Nanobody edits against the transcriptional regulator immR

Target, HTH-type transcriptional regulator immR from Peptoniphilus (possibly one domain of it): MLSFGARLKNLRISSDMTQLDLSKKLNVSRATVGRYETEERFPDKETLIKLADIFNVSLDFLLGREYKNINISSITLNDSLDPYSVSTFIHEILLENLKKLNIETNIINDSSFLNNVITYGLQAGLKIYLLEKNQNM

Starting nanobody, with both chains numbered sequentially as shown: QVQLQESGGGLVQAGGSLRLSCAASGISIKNNIVAWYRQTPGKQRERIAIIFLDGDTDYVDSVKGRFTISRDDAKNTMYLQMNSLIPEDTAVYYCNLRKMIGDGALVFWGRGTQVTVSS

Backbone model:
């Protein structure tokens, strides 16, 4: 698991920012940005929000909070098909498959990813299911 | 496939102006980081202008007040307006696009366009 300082440094470098560039955006010294990245100092609440906005990431991603992994093989839809139970089941399956594919789970916060993956994946899954039903009668 | 294509370079007299264009294909520039770099003989390629994800711009001191980066997302094109050109601006100019993926990025470069400023 990457530390906050390492994640911040990766975001900064990937955005083509020097420590000086980021310090100007945060209105702090370059040395302070360095201390955030070495974790000698932790940003206050206001600065964390600015960082999330500058890099267009969630606070959860910035702070490294990961969603709990759930083993799909142990999940059972054993009762009613109410929308909440189905939604929870789909969300758990999505997260488990992202982990199996070694994809960061924060990608679910990207609406373009979610729309495309859910739409095409659902269509493909339904097609495969219907084909197998017709073959296995 | 992603391609970035620069245009608008050439020969210009000192004090003159040029507008560089960079058309992107195979990727949208919208919601991505766009930048211009230049390279003079014997030196490393340097970033001279950028538009960050939040829309904020920055320039290297040598071009501040003279150069302006802009973008037209509908035309999928970024621009560099270059005014008050001096011979020291002679270089190959490259456009650059960065797409953030998690805490990393995919980086794309144009082929470059020569700008020559005569005294």

The structures are computed, and every outcome below sums up how a prediction model views the interface; nothing here was measured in a lab.

1. F52L + D56W + D58S and predicted binding to the target: downward, by a wide margin. All three edits sit in CDR2, the binder's second variable loop. In the baseline, F52 packs against target M17 and K25, D56 forms a salt bridge with K25, and D58 lies near D21, a residue of like charge. The variant has no pose the model trusts, so its new contacts can't be read. One likely factor is charge: D56W swaps an acid paired with a lysine for a neutral ring. F52L also gives up an aromatic ring, while D58S removes an apparent repulsion, and the three effects can't be separated. The baseline stays as it was.

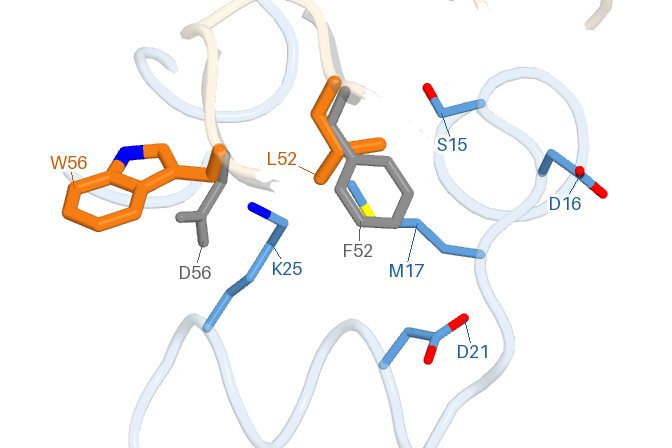
Close-up of F52L and D56W, laid onto the earlier design's pose, with old side chains gray, new ones orange and target residues S15, D16, M17, D21 and K25 blue. In every panel, a dashed line is a polar contact in that particular model; only those that persist from model to model count as bonds in the text.

2. G102K appears to impair predicted binding to the target. G102 is in CDR3, the third variable loop, where it only skims target L11 and F61. With lysine there, the model no longer places the binder reliably. This is a single edit, so the predicted loss belongs to it. The probable reason is size: glycine has no side chain, and a long one may be hard to fit at this spot. The baseline keeps G102.

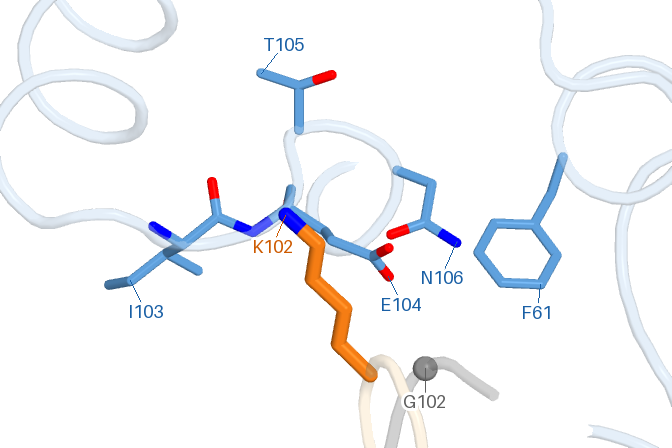
Close-up of G102K, laid onto the earlier design's pose, with target residues F61, I103, E104, T105 and N106.

3. As a result of I50V + F52L, predicted affinity decreases sharply. Both positions are in CDR2. I50 lightly touches target S15 and D16, and F52 packs on M17 and K25. The model finds no dependable pose for the pair. Both edits trim nonpolar bulk, and F52L also removes an aromatic ring, so a thinner contact surface is a reasonable inference. F52L has now appeared in two losing combinations, but never alone, so its own share is unknown. The baseline is unchanged.

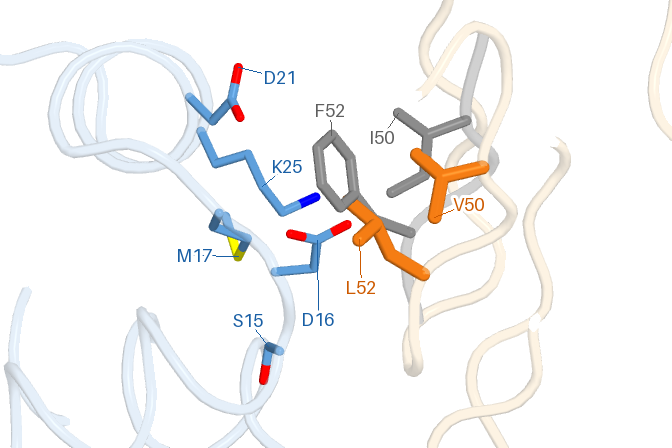
Close-up of F52L and I50V, with target residues S15, D16, M17, D21 and K25.

4. Regarding the target, the D54Y + R98K + G102L variant is predicted to be a far worse binder than the baseline. D54, in CDR2, forms a salt bridge with target K25. R98, in CDR3, is busier: its side chain hydrogen-bonds to the backbone of S14, and it packs on D16 and forms a salt bridge with it. G102 again makes only slight contact with L11 and F61. None of these contacts can be followed into the variant, whose placement is unreliable. D54Y discards a negative charge that faces a lysine, which may contribute. R98K keeps its positive charge, so charge loss can't be the complaint there. The trio is dropped without a verdict on any one member.

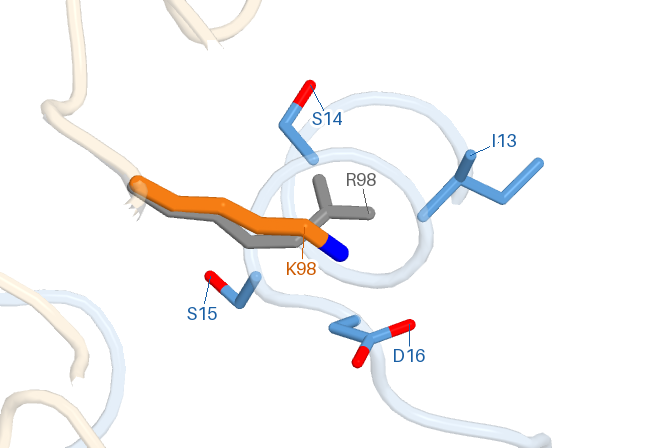
Close-up of R98K, laid onto the earlier design's pose, with target residues I13, S14, S15 and D16.

5. I33V + D54V + R98Y and predicted binding to the target: downward, again by a wide margin. I33, in CDR1, the first variable loop, packs on target S15. D54 and R98 hold the K25, S14 and D16 contacts described in round 4. The model offers no trustworthy arrangement for the variant. The plainest inference concerns charge, since D54V and R98Y together remove both partners of two salt bridges on the binder's side. I33V is a milder change, from one nonpolar side chain to a slightly smaller one, but its effect can't be isolated. The baseline carries on.

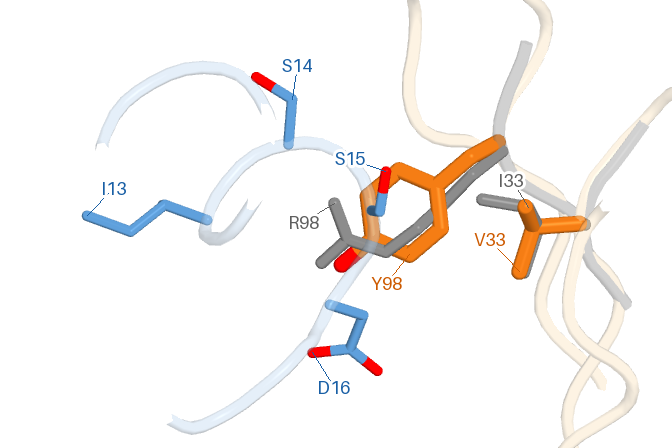
Close-up of R98Y and I33V, laid onto the earlier design's pose, with target residues I13, S14, S15 and D16.

6. D58E + M100F + D103G appears to impair predicted binding to the target severely. D58E, in CDR2, keeps the negative charge near target D21 and lengthens the side chain. In CDR3, M100 packs on L11 and S14, while D103 hydrogen-bonds to N10, packs on N10, L11 and F61, and uses its backbone to hydrogen-bond to S14. The variant's pose is too uncertain to show what replaces these. D103G strips the side chain from a well-connected position, which probably costs contact, though the other two edits may share the blame. The baseline is retained.

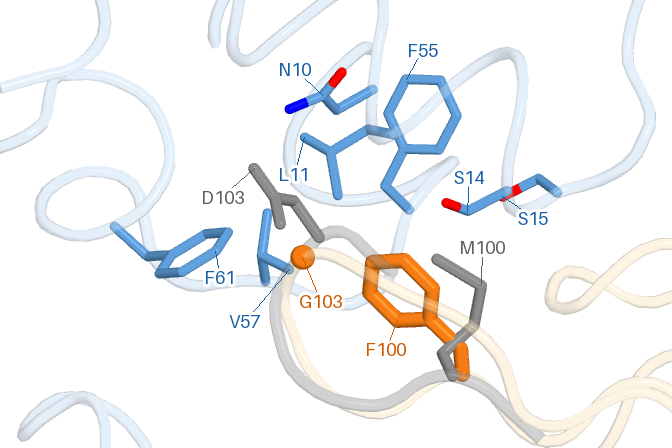
Close-up of D103G and M100F, laid onto the earlier design's pose, with target residues N10, L11, S14, S15, F55, V57 and F61.

7. As a result of L53S + D54N, predicted affinity holds. Both residues are in CDR2. L53 packs on target F55, and S53 makes only light contact with I54, F55 and N56. D54 has its salt bridge with K25; N54 is neutral and packs on target I54 instead. The pose also shifts. The new contact with I54 may offset some of what is lost, but the contacts don't settle why the balance comes out even. At the least, losing the D54 salt bridge isn't always costly in the predictions. With no gain to bank, neither edit is carried forward.

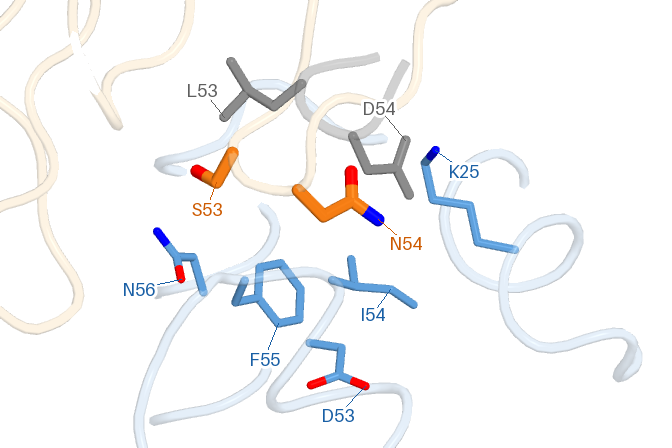
Close-up of L53S and D54N, with target residues K25, D53, I54, F55 and N56.

8. Regarding the target, the D58Y + D103L variant is predicted to be a better binder than the baseline. In CDR2, D58 sits near target D21 with like charge, whereas Y58 packs on K24 and K25. In CDR3, L103 gives up the hydrogen bond to N10 but packs on R7, L11 and F61, and its backbone still hydrogen-bonds to S14. Elsewhere, I50 now packs on D16 and F52 on D21. A nonpolar leucine plausibly suits L11 and F61 better than a charged aspartate does. Still, the edits arrive together, so the gain can't be assigned to either. Both enter the new baseline.

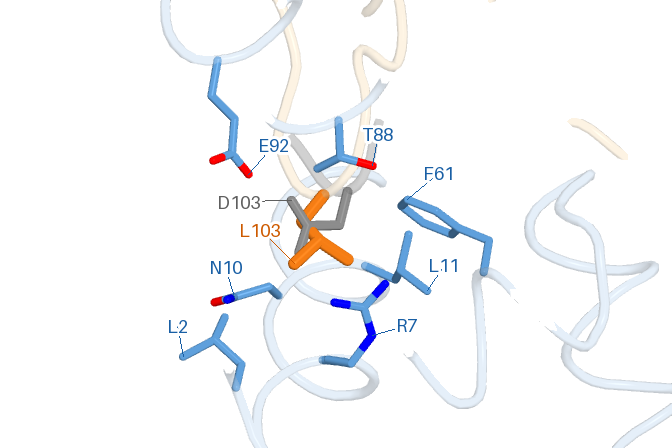
Close-up of D103L, with the old binder laid onto the new pose and target residues L2, R7, N10, L11, F61, T88 and E92.

9. K30S + F52W + G104A and predicted binding to the target: upward. K30, in CDR1, has no steady target contact, and neither does S30. G104, in CDR3, brushes S14, as does A104. The visible change is in CDR2: F52 packs on M17 and D21, while W52 packs on S15, M17, D21 and K25, and its side chain hydrogen-bonds to the backbone of S15. The pose shifts, and some contacts go: L53 with F55, Y58 with K25, and the R98 salt bridge with D16. Tryptophan's larger aromatic surface probably helps outweigh these losses, though the round doesn't isolate it. All three edits join the baseline.

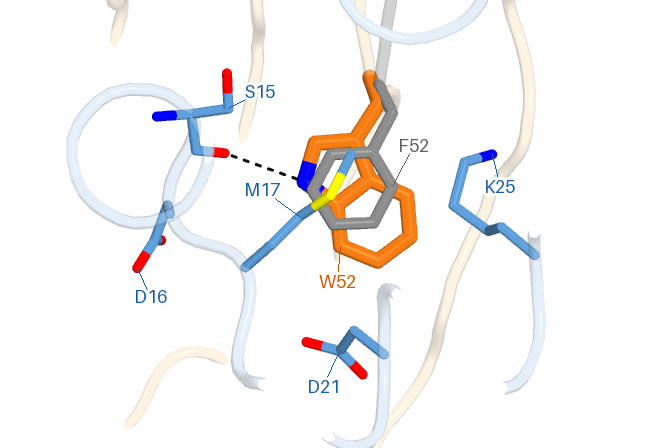
Close-up of F52W, with target residues S15, D16, M17, D21 and K25.

10. I33T + I101N appears to impair predicted binding to the target. In CDR1, I33 packs on target S15, while T33 only grazes it. W52 loses its packing on S15 as well. I101, in CDR3, has no steady target contact before or after the edit. Threonine is smaller and more polar than isoleucine, which may explain the weaker contact around S15, but a hidden cost from I101N can't be excluded. The baseline keeps both isoleucines.

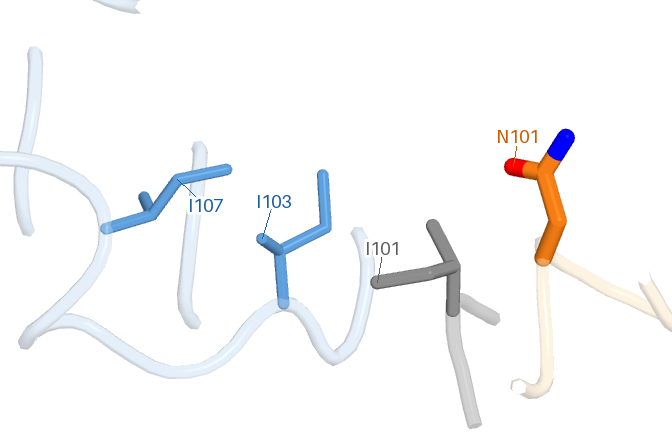
Close-up of I101N, with target residues I103 and I107.

11. As a result of I101M + G102T, predicted affinity decreases sharply. Both edits are in CDR3. Position 101 again lacks a steady target contact with either side chain. T102 does gain packing on target F61, where G102 only skimmed L11 and F61. In exchange, the neighboring L103 loses its packing on L11, and the pose shifts. The added side chain at 102 may crowd L103, so a local gain doesn't pay for itself. The two edits remain entangled, and neither is kept.

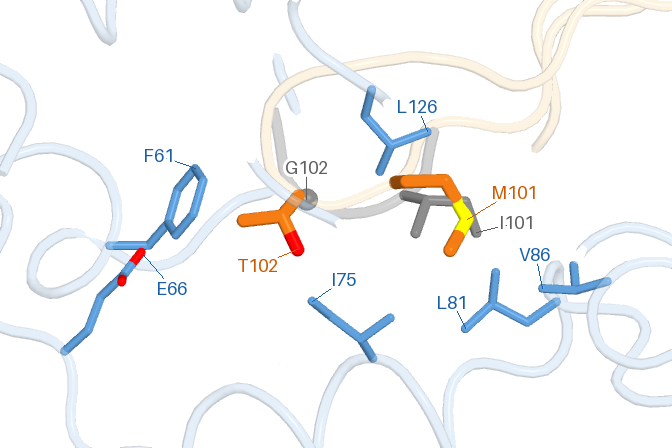
Close-up of G102T and I101M, with the old binder laid onto the new pose and target residues F61, E66, I75, L81, V86 and L126.

12. Regarding the target, the I29L variant is predicted to be as good a binder as the baseline. I29 is in CDR1 and has no steady target contact, nor does L29. The pose shifts, but without a predicted benefit or cost. The swap exchanges one nonpolar side chain for another of the same size away from the contact surface, so a flat result is unsurprising. The baseline keeps I29.

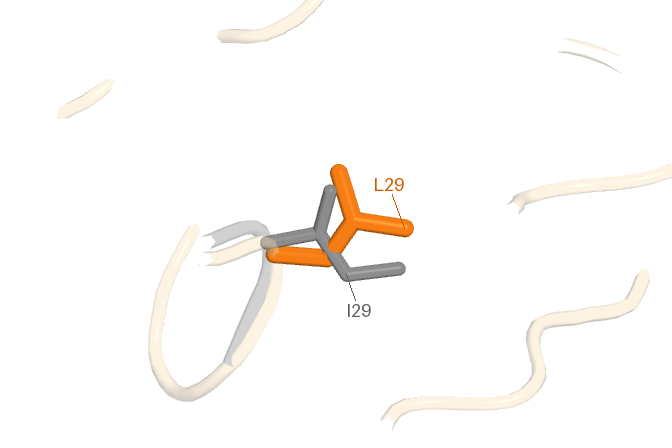
Close-up of I29L, with the old binder laid onto the new pose; no target residue is near enough to be drawn.

13. D54S + R98F and predicted binding to the target: downward, by a wide margin. In the current baseline, D54 in CDR2 forms its salt bridge with target K25 and also packs on I54. R98 in CDR3 packs on D16, and its side chain hydrogen-bonds to the backbone of S14. The variant's pose is not dependable, so the replacements can't be judged by contact. Each edit removes a charge, and phenylalanine can't make the side-chain hydrogen bond that R98 makes; either loss may matter. The baseline stands.

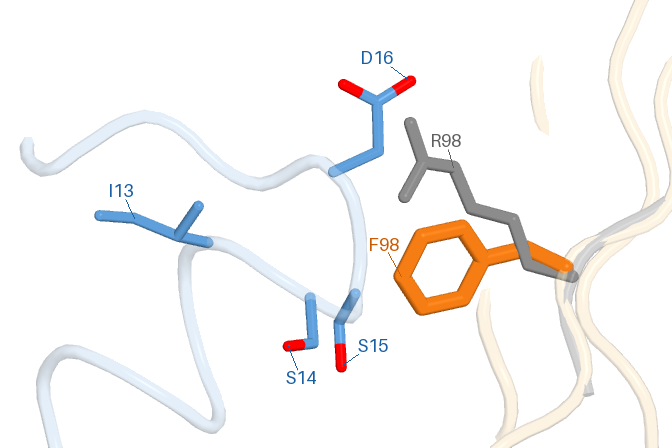
Close-up of R98F, laid onto the earlier design's pose, with target residues I13, S14, S15 and D16.

14. Y58D appears to improve predicted binding to the target. This edit restores the starting residue in CDR2. Y58 has by now only a light contact with target D21, and D58 brings back the like charge near it. That contact alone doesn't explain a gain. The changes around it are more telling: the pose shifts, W52 packs on D16, L53 on F55 and M100 on L11. Against that, I50 loses its packing on D16, and W52 loses its packing on S15 and its hydrogen bond to the S15 backbone. Perhaps the smaller side chain lets its neighbors settle better. Y58D enters the baseline.

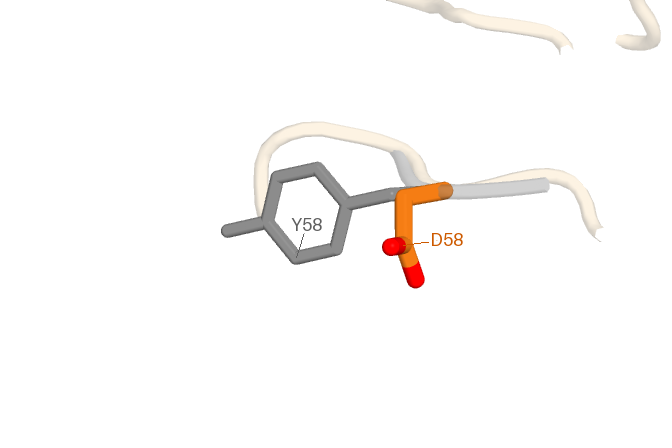
Close-up of Y58D, with the old binder laid onto the new pose; no target residue is near enough to be drawn.

15. As a result of W52F, predicted affinity decreases. W52, in CDR2, packs on target D16, M17, D21 and K25; F52 keeps only M17 and K25. Both side chains are aromatic, so the likely difference is size: the smaller ring covers less of the target. As a single edit, this isolates the predicted value of tryptophan over phenylalanine in the current design. W52 stays.

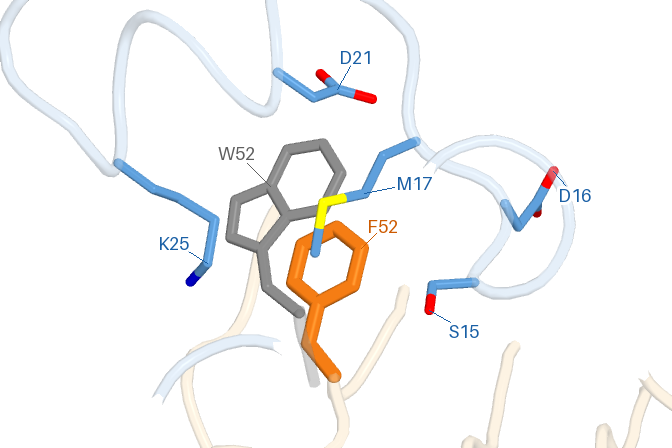
Close-up of W52F, with target residues S15, D16, M17, D21 and K25.

16. Regarding the target, the W52F + L103E variant is predicted to be a far worse binder than the baseline. F52 again loses the contacts with D16 and D21. In CDR3, L103 packs on R7, N10, L11 and F61, while E103 packs on L2, R7, N10 and L11, losing F61. The backbone hydrogen bond from 103 to S14 survives, and the pose shifts. W52F alone costs less than this pair, so L103E appears to add harm of its own. A charged side chain is probably a poor match for the nonpolar part of this site. Neither edit is kept.

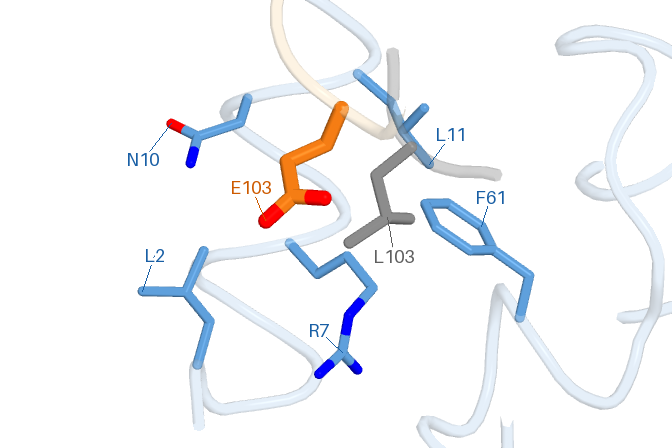
Close-up of L103E, with target residues L2, R7, N10, L11 and F61.

The overall best is the design from round 14, which is predicted to bind far better than the start. It differs from the starting nanobody by K30S, F52W, D103L and G104A.

Best design: QVQLQESGGGLVQAGGSLRLSCAASGISISNNIVAWYRQTPGKQRERIAIIWLDGDTDYVDSVKGRFTISRDDAKNTMYLQMNSLIPEDTAVYYCNLRKMIGLAALVFWGRGTQVTVSS

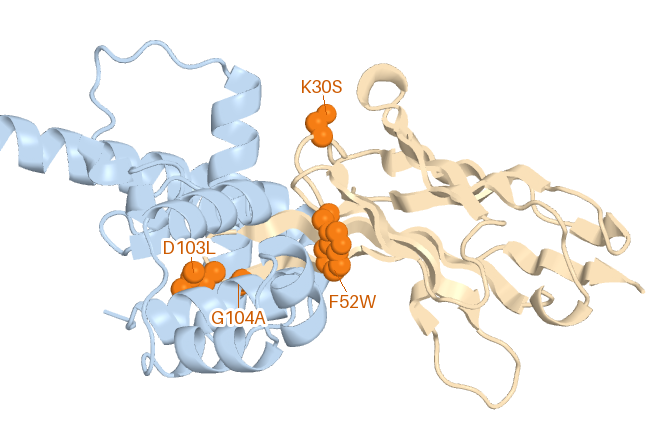
The whole final complex, with the target pale blue, the binder pale orange and the side chains that differ from the start shown as orange spheres.

What the predictions favor against this target is a broad aromatic at binder position 52, nonpolar contact at 103, and well-placed charge around them. Position 52 has the clearest evidence: tryptophan reaches D16, M17, D21 and K25, and cutting it back to phenylalanine alone lowers predicted binding. Leucine at 52 appears only in losing combinations.

At 103, leucine suits the patch formed by R7, N10, L11 and F61. It arrives in a winning pair, and glutamate there seems to deepen a loss. Glycine also sits in a losing group, so a nonpolar side chain is the best-supported choice.

R98 is worth keeping for its contacts with S14 and D16. Lysine, tyrosine and phenylalanine all fall in sharply losing groups, though none was tried alone. D54 and D56 offer negative charge to K25, a sensible match, but the evidence is softer: D54N, paired with L53S, costs nothing in the predictions. I33 and M100 supply nonpolar contact near S15 and near L11 and S14, and edits to them appear only in losing combinations.

Position 102 is best left as glycine. Lysine alone lowers predicted binding, and leucine and threonine both occur in losing groups. At 58, aspartate is predicted to beat tyrosine in the later design despite its like charge near D21, so a single unfavorable pairing is a poor reason to edit. The things to avoid are trimming the ring at 52, putting charge at 103, adding a side chain at 102, and judging an edit by one new contact while its neighbors lose theirs.